Client: My target is a cysteine methyltransferase from Pseudomonadota: MSAKSPEDRILAAIRAIPHGQVAGYGEVAHRAGLPGRARLAARILSQNDDPALPWHRVLRSDGRIAFPQGSKAFREQSQRLRAEGVKVENGRVKRPRKADDLDAALWGPGAR

The starting antibody Fv is: VH: QVQLQESGPGLVKPSQTLSLTCSFSGFSLSDGSAAVGWIRQPSGKGLEWLAYIDFKDYKQYNPSLKSRLTISKDTSKNQVSLKITSVTAADTAVYFCARLVLPLFAYWGQGTLVTVSS VL: DIQMTQSTSSLSASVGDRVTITCRASQRIYLTIAWYQQKPGKAVKLLIYYADRLASGVPSRFSGSGSGTDYTLTISSLQQEDFATYFCQQYLNDTYTFGQGTKLEIK

Predicted structure:
Amino acid sequence: MSAKSPEDRILAAIRAIPHGQVAGYGEVAHRAGLPGRARLAARILSQNDDPALPWHRVLRSDGRIAFPQGSKAFREQSQRLRAEGVKVENGRVKRPRKADDLDAALWGPGAR
Amino acid sequence: QVQLQESGPGLVKPSQTLSLTCSFSGFSLSDGSAAVGWIRQPSGKGLEWLAYIDFKDYKQYNPSLKSRLTISKDTSKNQVSLKITSVTAADTAVYFCARLVLPLFAYWGQGTLVTVSS
Amino acid sequence: DIQMTQSTSSLSASVGDRVTITCRASQRIYLTIAWYQQKPGKAVKLLIYYADRLASGVPSRFSGSGSGTDYTLTISSLQQEDFATYFCQQYLNDTYTFGQGTKLEIK
């Protein structure tokens, strides 16, 4: 019953992105314990067939939607993000204040 | 540093509304990604998540209790409030507030005991 | 609704023992599990997230494992300060359910 595959770890990181938040492919890979594996995260996401997966919360590292502007997927992702209160302008999401700075004590060295 | 402190009435009579306040410091609900949630623990029992509220006023409730719960925030005061209507003895518990960090309850208050008794 | 079951409510052990605490989900949770430590009079502490990742400042004697529906927390060499109650918690799809807890007591 043990399945610690890279796929399982990547999907876990995606499923953990909260409502109204976003993460880049590299951030997903890093949280999954696979730093530097952003391309793997993108491949796994592209092969996903679970309709409940919050794929729309995953973006490029620069905050852009990875689908071509004008495509069905681009419009669907934009719509889902906007329904969650995420501002999408010209295919880019303006990232909120970096939660990572407040989270450094949780995942970084214990000095504070 | 992140700190949270709960305050509540201590004693509430059955059928009344229980009101709790979480006062916190070291972060703000005006910051992106910030959220505060409530968890309770009846004496000698396990933990039960109740609700959370995030910086955009998105609210999520435990489905089994949703009809009785209301969560709200006052961002300028760094406070989050929880109300539980129509309380019974089953609502006697220690109530904790906590800050969520992606989607973990990473920083907890010390808890406040609420007893529902006649 | 996802149920989290810790079948052992209390466990006795001695300092130096290897201790394993188990947690079973009512459905597959895809590693979206955390473990918490609770001691009387102290704030609850996050130990493990994503099934096997240690939170900052958590001693390396703590580890997590599992997949599918079955997950474990292991303490490789129990210390005096590790006697506490341990909870698992799932966080799949913006929902949160805790196990009932396992109290680790001095034998």

What is the site like?

Consultant: Everything said here about contacts and binding comes from computed structures, not measurements. Numbering is sequential along each chain; H: and L: mark the heavy and light chains, and target residues have no prefix. The light chain covers a helix bearing R9, A12, R15 and A16, while the heavy chain meets the P18 loop and the helix around L106.

Client: What does L:T32L do in CDR-L1?

Consultant: It is predicted to improve binding and becomes the running best. Threonine only grazes A12 and R15; leucine packs against both and A16, probably because its longer nonpolar side chain reaches the small alanines.

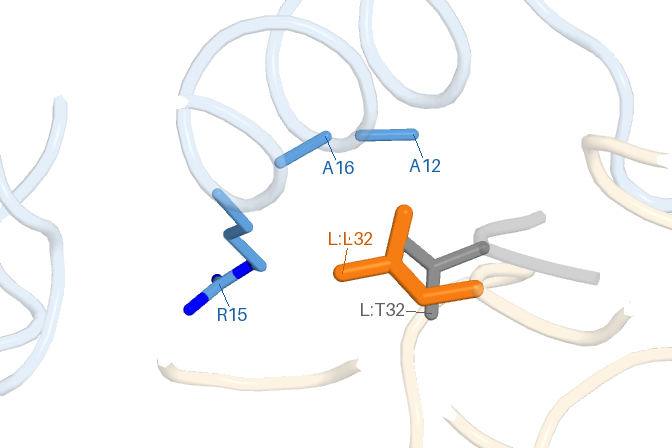
L:T32L with A12, R15 and A16, showing the old side chain gray, the new orange and target residues blue. In every panel, a dashed line is a polar contact in that particular model; a bond that most other predictions lack is treated as absent in the text.

Client: And L:L32Y with L:D94N in CDR-L3?

Consultant: This mutant is predicted to bind far more weakly. Leucine lay against the helix and aspartate against P18, but the mutant cannot be placed reliably. Tyrosine may be too bulky, though neither edit is isolated.

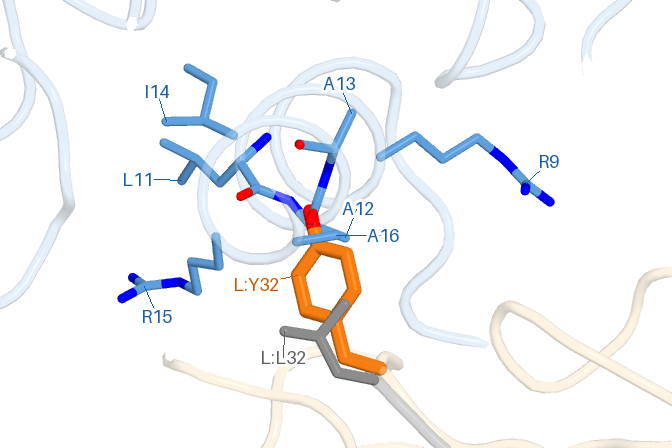
L:L32Y laid onto the earlier pose, with A12, R15 and A16.

Client: What about H:G32Y and H:S33G in CDR-H1?

Consultant: Together they are predicted to improve binding, and both carry forward. Where glycine hardly reached the target, tyrosine packs against Q21, R95, P96 and A99 and hydrogen-bonds to the V22 backbone. Position H:33 stays marginal, H:K56 gains a bond to the G85 backbone, and L:L32 loses A16. The ring plausibly helps, but the credit belongs to the pair.

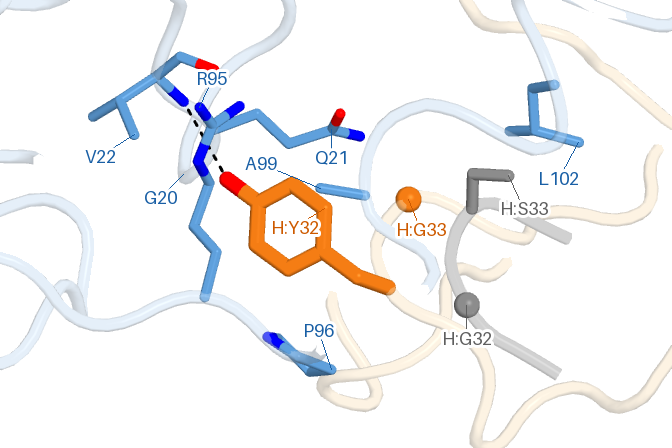
H:G32Y and H:S33G with Q21, V22, R95, P96 and A99.

Client: How does H:K56S in CDR-H2 fare with L:L32M?

Consultant: The pair is predicted to impair binding and is dropped. Serine loses lysine's bond to G85, and the L:G66 backbone loses one to K4. Methionine keeps A12 and R15 and adds A16, so the lost bonds may explain the cost.

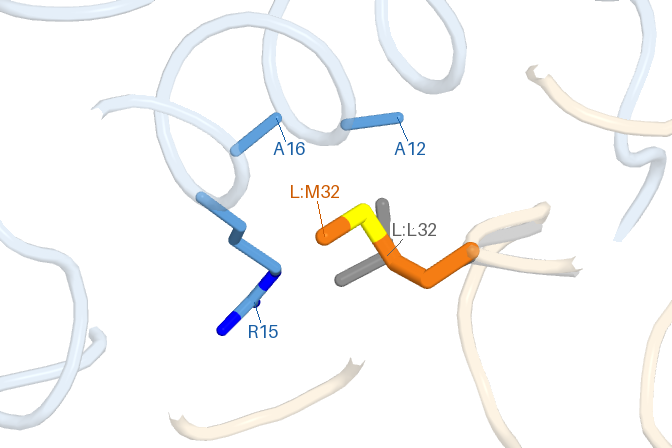
L:L32M with A12, R15 and A16.

Client: And H:V101P in CDR-H3?

Consultant: This mutant is predicted to bind more tightly, making it the running best. Proline trades valine's packing against L102 and L106 for P18, while L:D94 gains contacts with H19 and a salt bridge to R57. Proline's rigidity may favorably reshape the loop.

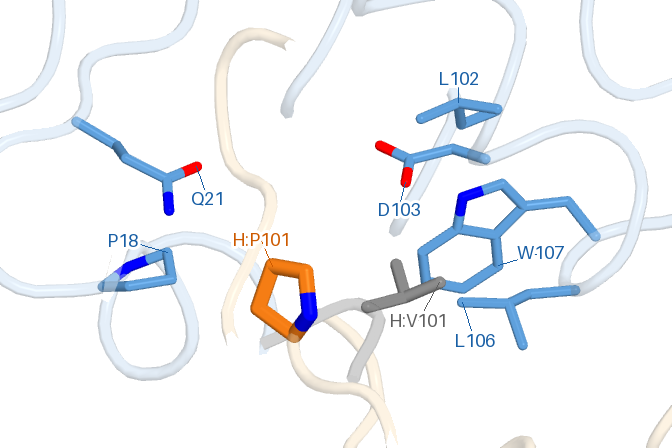
H:V101P with P18, L102 and L106.

Client: What of H:P101Y with L:L31V in CDR-L1?

Consultant: They are predicted to impair binding severely. Tyrosine leaves P18 for L102, A105 and L106, and valine meets A3 instead of leucine's K4, D8 and A12. The pose shifts and L:D94 loses its H19 bond; either edit could be responsible.

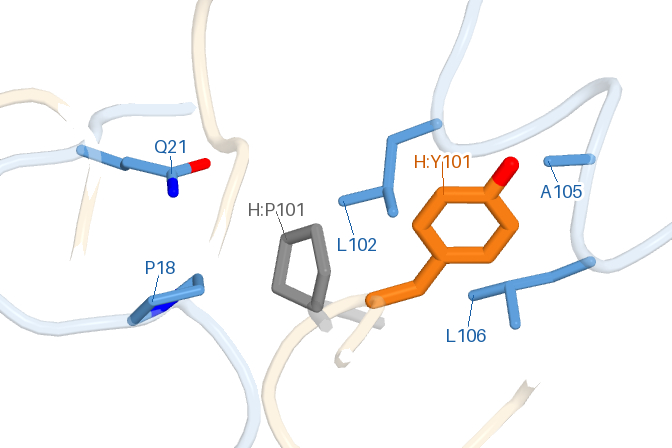
H:P101Y with P18, L102, A105 and L106.

Client: How about L:L32Q alone?

Consultant: Weaker binding is predicted, so leucine stays. Glutamine keeps R15 but replaces packing against A12 with a hydrogen bond to its backbone. This patch seems to prefer nonpolar contact.

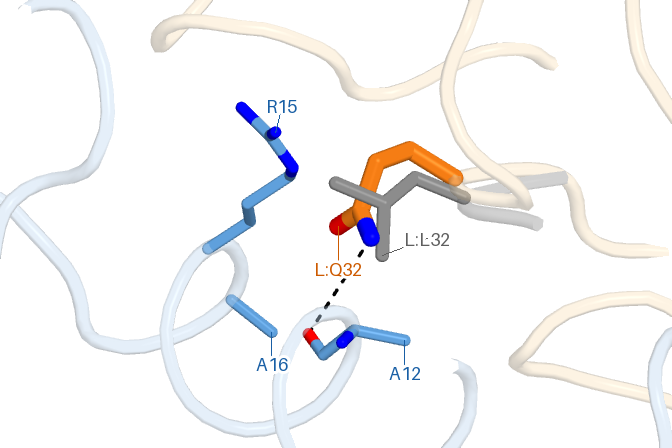
L:L32Q with A12, R15 and A16.

Client: And H:A106K in CDR-H3 with L:Y30D in CDR-L1?

Consultant: The mutant is predicted to bind much more weakly. Aspartate swaps tyrosine's packing against R15 for a salt bridge, and lysine brushes L106 where alanine had no stable contact. Losing the ring or placing a charge beside a hydrophobic residue could outweigh the new bridge.

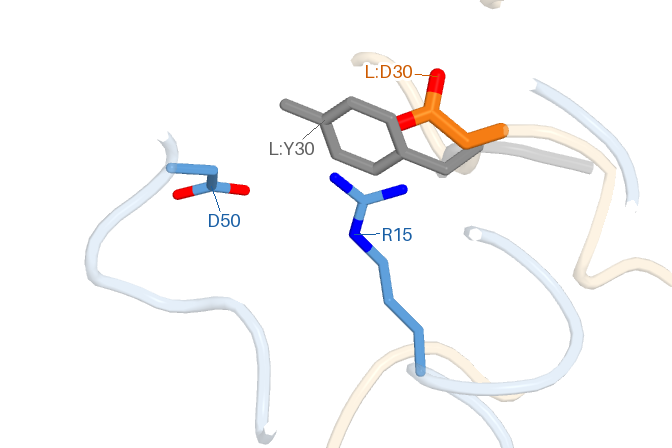
L:Y30D with R15 and D50.

Client: What about H:Y107L in CDR-H3 with L:S56N in CDR-L2?

Consultant: Predicted binding is about the same, and neither is kept. Leucine loses tyrosine's faint touch on A105, while asparagine skims G108 instead of A105 and L106. Both side chains seem peripheral.

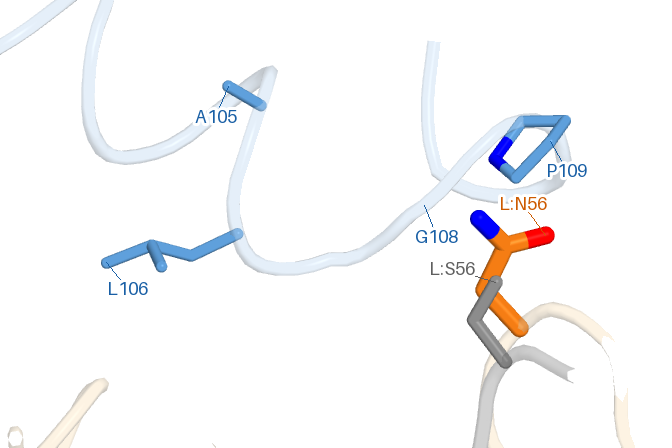
L:S56N with A105, L106 and G108.

Client: And L:S56I?

Consultant: It leaves predicted binding essentially unchanged, so serine stays. Isoleucine packs against A105, which serine only grazed, but an added contact need not bring a gain.

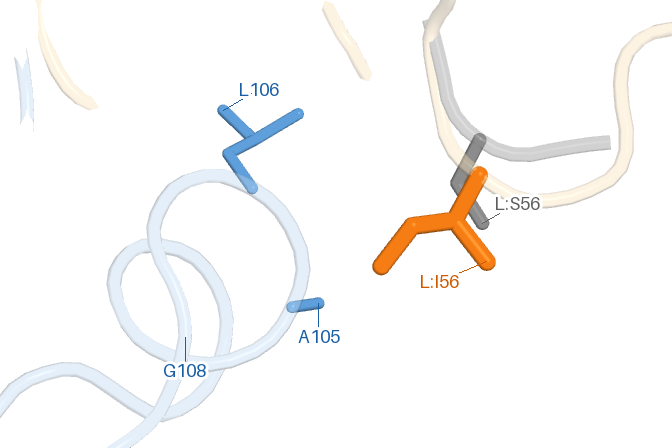
L:S56I with A105, L106 and G108.

Client: What do H:D54N in CDR-H2 and L:D52S in CDR-L2 do?

Consultant: They are predicted to impair binding. Either residue at H:54 just brushes H19, whereas serine at L:52 gives up packing against S2 and a salt bridge to R9. That lost charge pairing is the likelier cause.

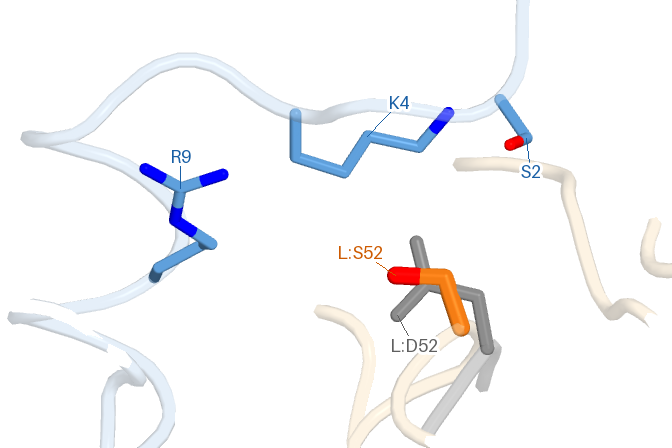
L:D52S with S2, K4 and R9.

Client: And H:P103N in CDR-H3 with L:I33L in CDR-L1?

Consultant: This mutant is predicted to bind more tightly and becomes the running best. Asparagine rests against P18, whereas proline met L106. H:P101 picks up L106 and L:S56 gains packing and a backbone bond with A105, though L:Y50 loses A12. Neither residue at L:33 holds a target contact, so the benefit may be partly indirect.

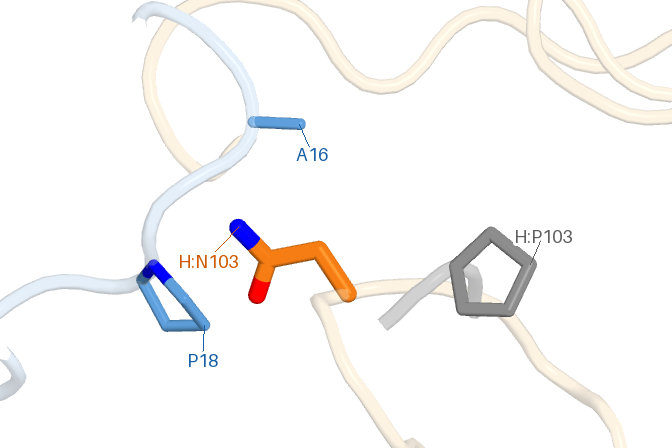
H:P103N with A16 and P18, the old binder laid onto the new pose.

Client: How about H:Y58Q in CDR-H2 with the framework edit L:Y49F?

Consultant: Little change in binding is predicted, and neither carries forward. Glutamine keeps the H19 packing and adds hydrogen bonds there. Phenylalanine, lacking the hydroxyl, loses the bond to the L106 backbone but packs against L106 and W107. Gains and losses may cancel.

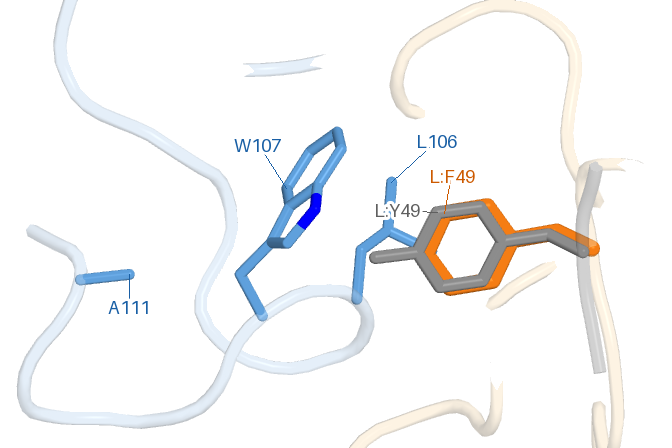
L:Y49F with L106 and W107.

Client: And L:R53M with L:A55V in CDR-L2?

Consultant: The pair is predicted to bind about as well as the running best, which stands. Methionine loses arginine's bond to the R31 backbone, and valine grazes L106 instead of A105 and G110. These contacts appear to matter little.

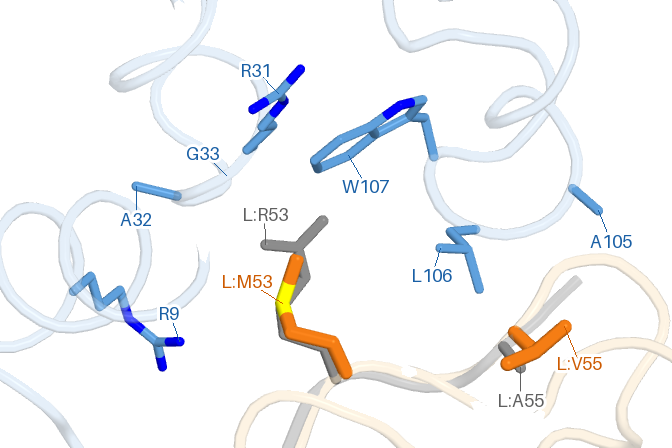
L:R53M and L:A55V with R31, A105 and L106.

Client: What about H:P101Y with L:Y30W?

Consultant: Predicted binding holds level, and neither is adopted. Tryptophan packs against R15 as tyrosine did. H:Y101 keeps proline's D103 and L106 and adds L102 and A105, while L:S56 loses A105. This tolerance casts suspicion on L:L31V in the earlier pairing, although the background differs.

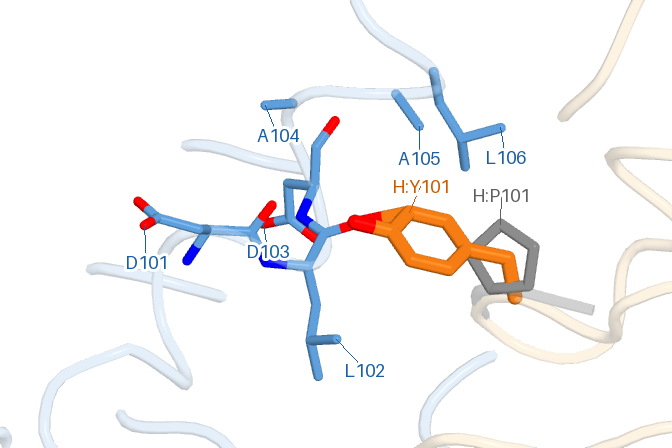
H:P101Y with L102, D103, A105 and L106.

Client: And L:R53M by itself?

Consultant: It makes no appreciable difference to predicted binding, so arginine stays. Methionine merely skims R9, R31 and G33, suggesting that the bond to R31 is dispensable.

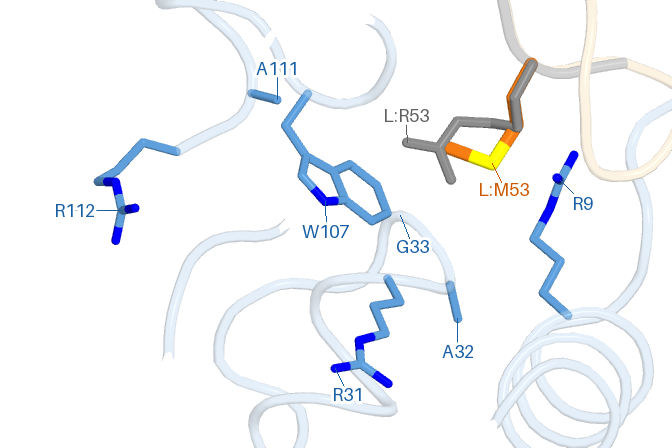
L:R53M with R9, R31 and G33.

Client: Which design is best overall?

Consultant: The one combining L:T32L, H:G32Y, H:S33G, H:V101P, H:P103N and L:I33L. It is predicted to bind far more tightly than the start, with a confidently modelled interface: VH: QVQLQESGPGLVKPSQTLSLTCSFSGFSLSDYGAAVGWIRQPSGKGLEWLAYIDFKDYKQYNPSLKSRLTISKDTSKNQVSLKITSVTAADTAVYFCARLPLNLFAYWGQGTLVTVSS VL: DIQMTQSTSSLSASVGDRVTITCRASQRIYLLLAWYQQKPGKAVKLLIYYADRLASGVPSRFSGSGSGTDYTLTISSLQQEDFATYFCQQYLNDTYTFGQGTKLEIK

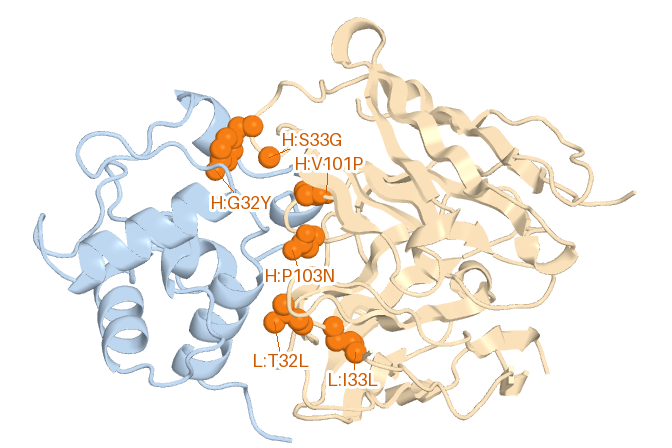
The final complex, with the target pale blue, the binder pale orange and side chains that differ from the start as orange spheres.

Client: So what does this target want from a binder?

Consultant: The clearest predicted preferences, from single edits, are nonpolar leucine at L:32 against A12, R15 and A16, and proline over valine at H:101. From paired edits, the predictions favor tyrosine at H:32 against Q21, R95 and P96, alongside H:G33, and asparagine at H:103 against P18, alongside L:L33. More tentatively, they favor keeping an aromatic ring at L:30 on R15, leucine at L:31, lysine at H:56 reaching G85, and acidic residues at L:52 and L:94, facing R9 and R57.

They disfavor threonine or glutamine at L:32, and possibly a bulky ring there or lysine at H:106. The side chains tried at L:53 and L:56 make little predicted difference.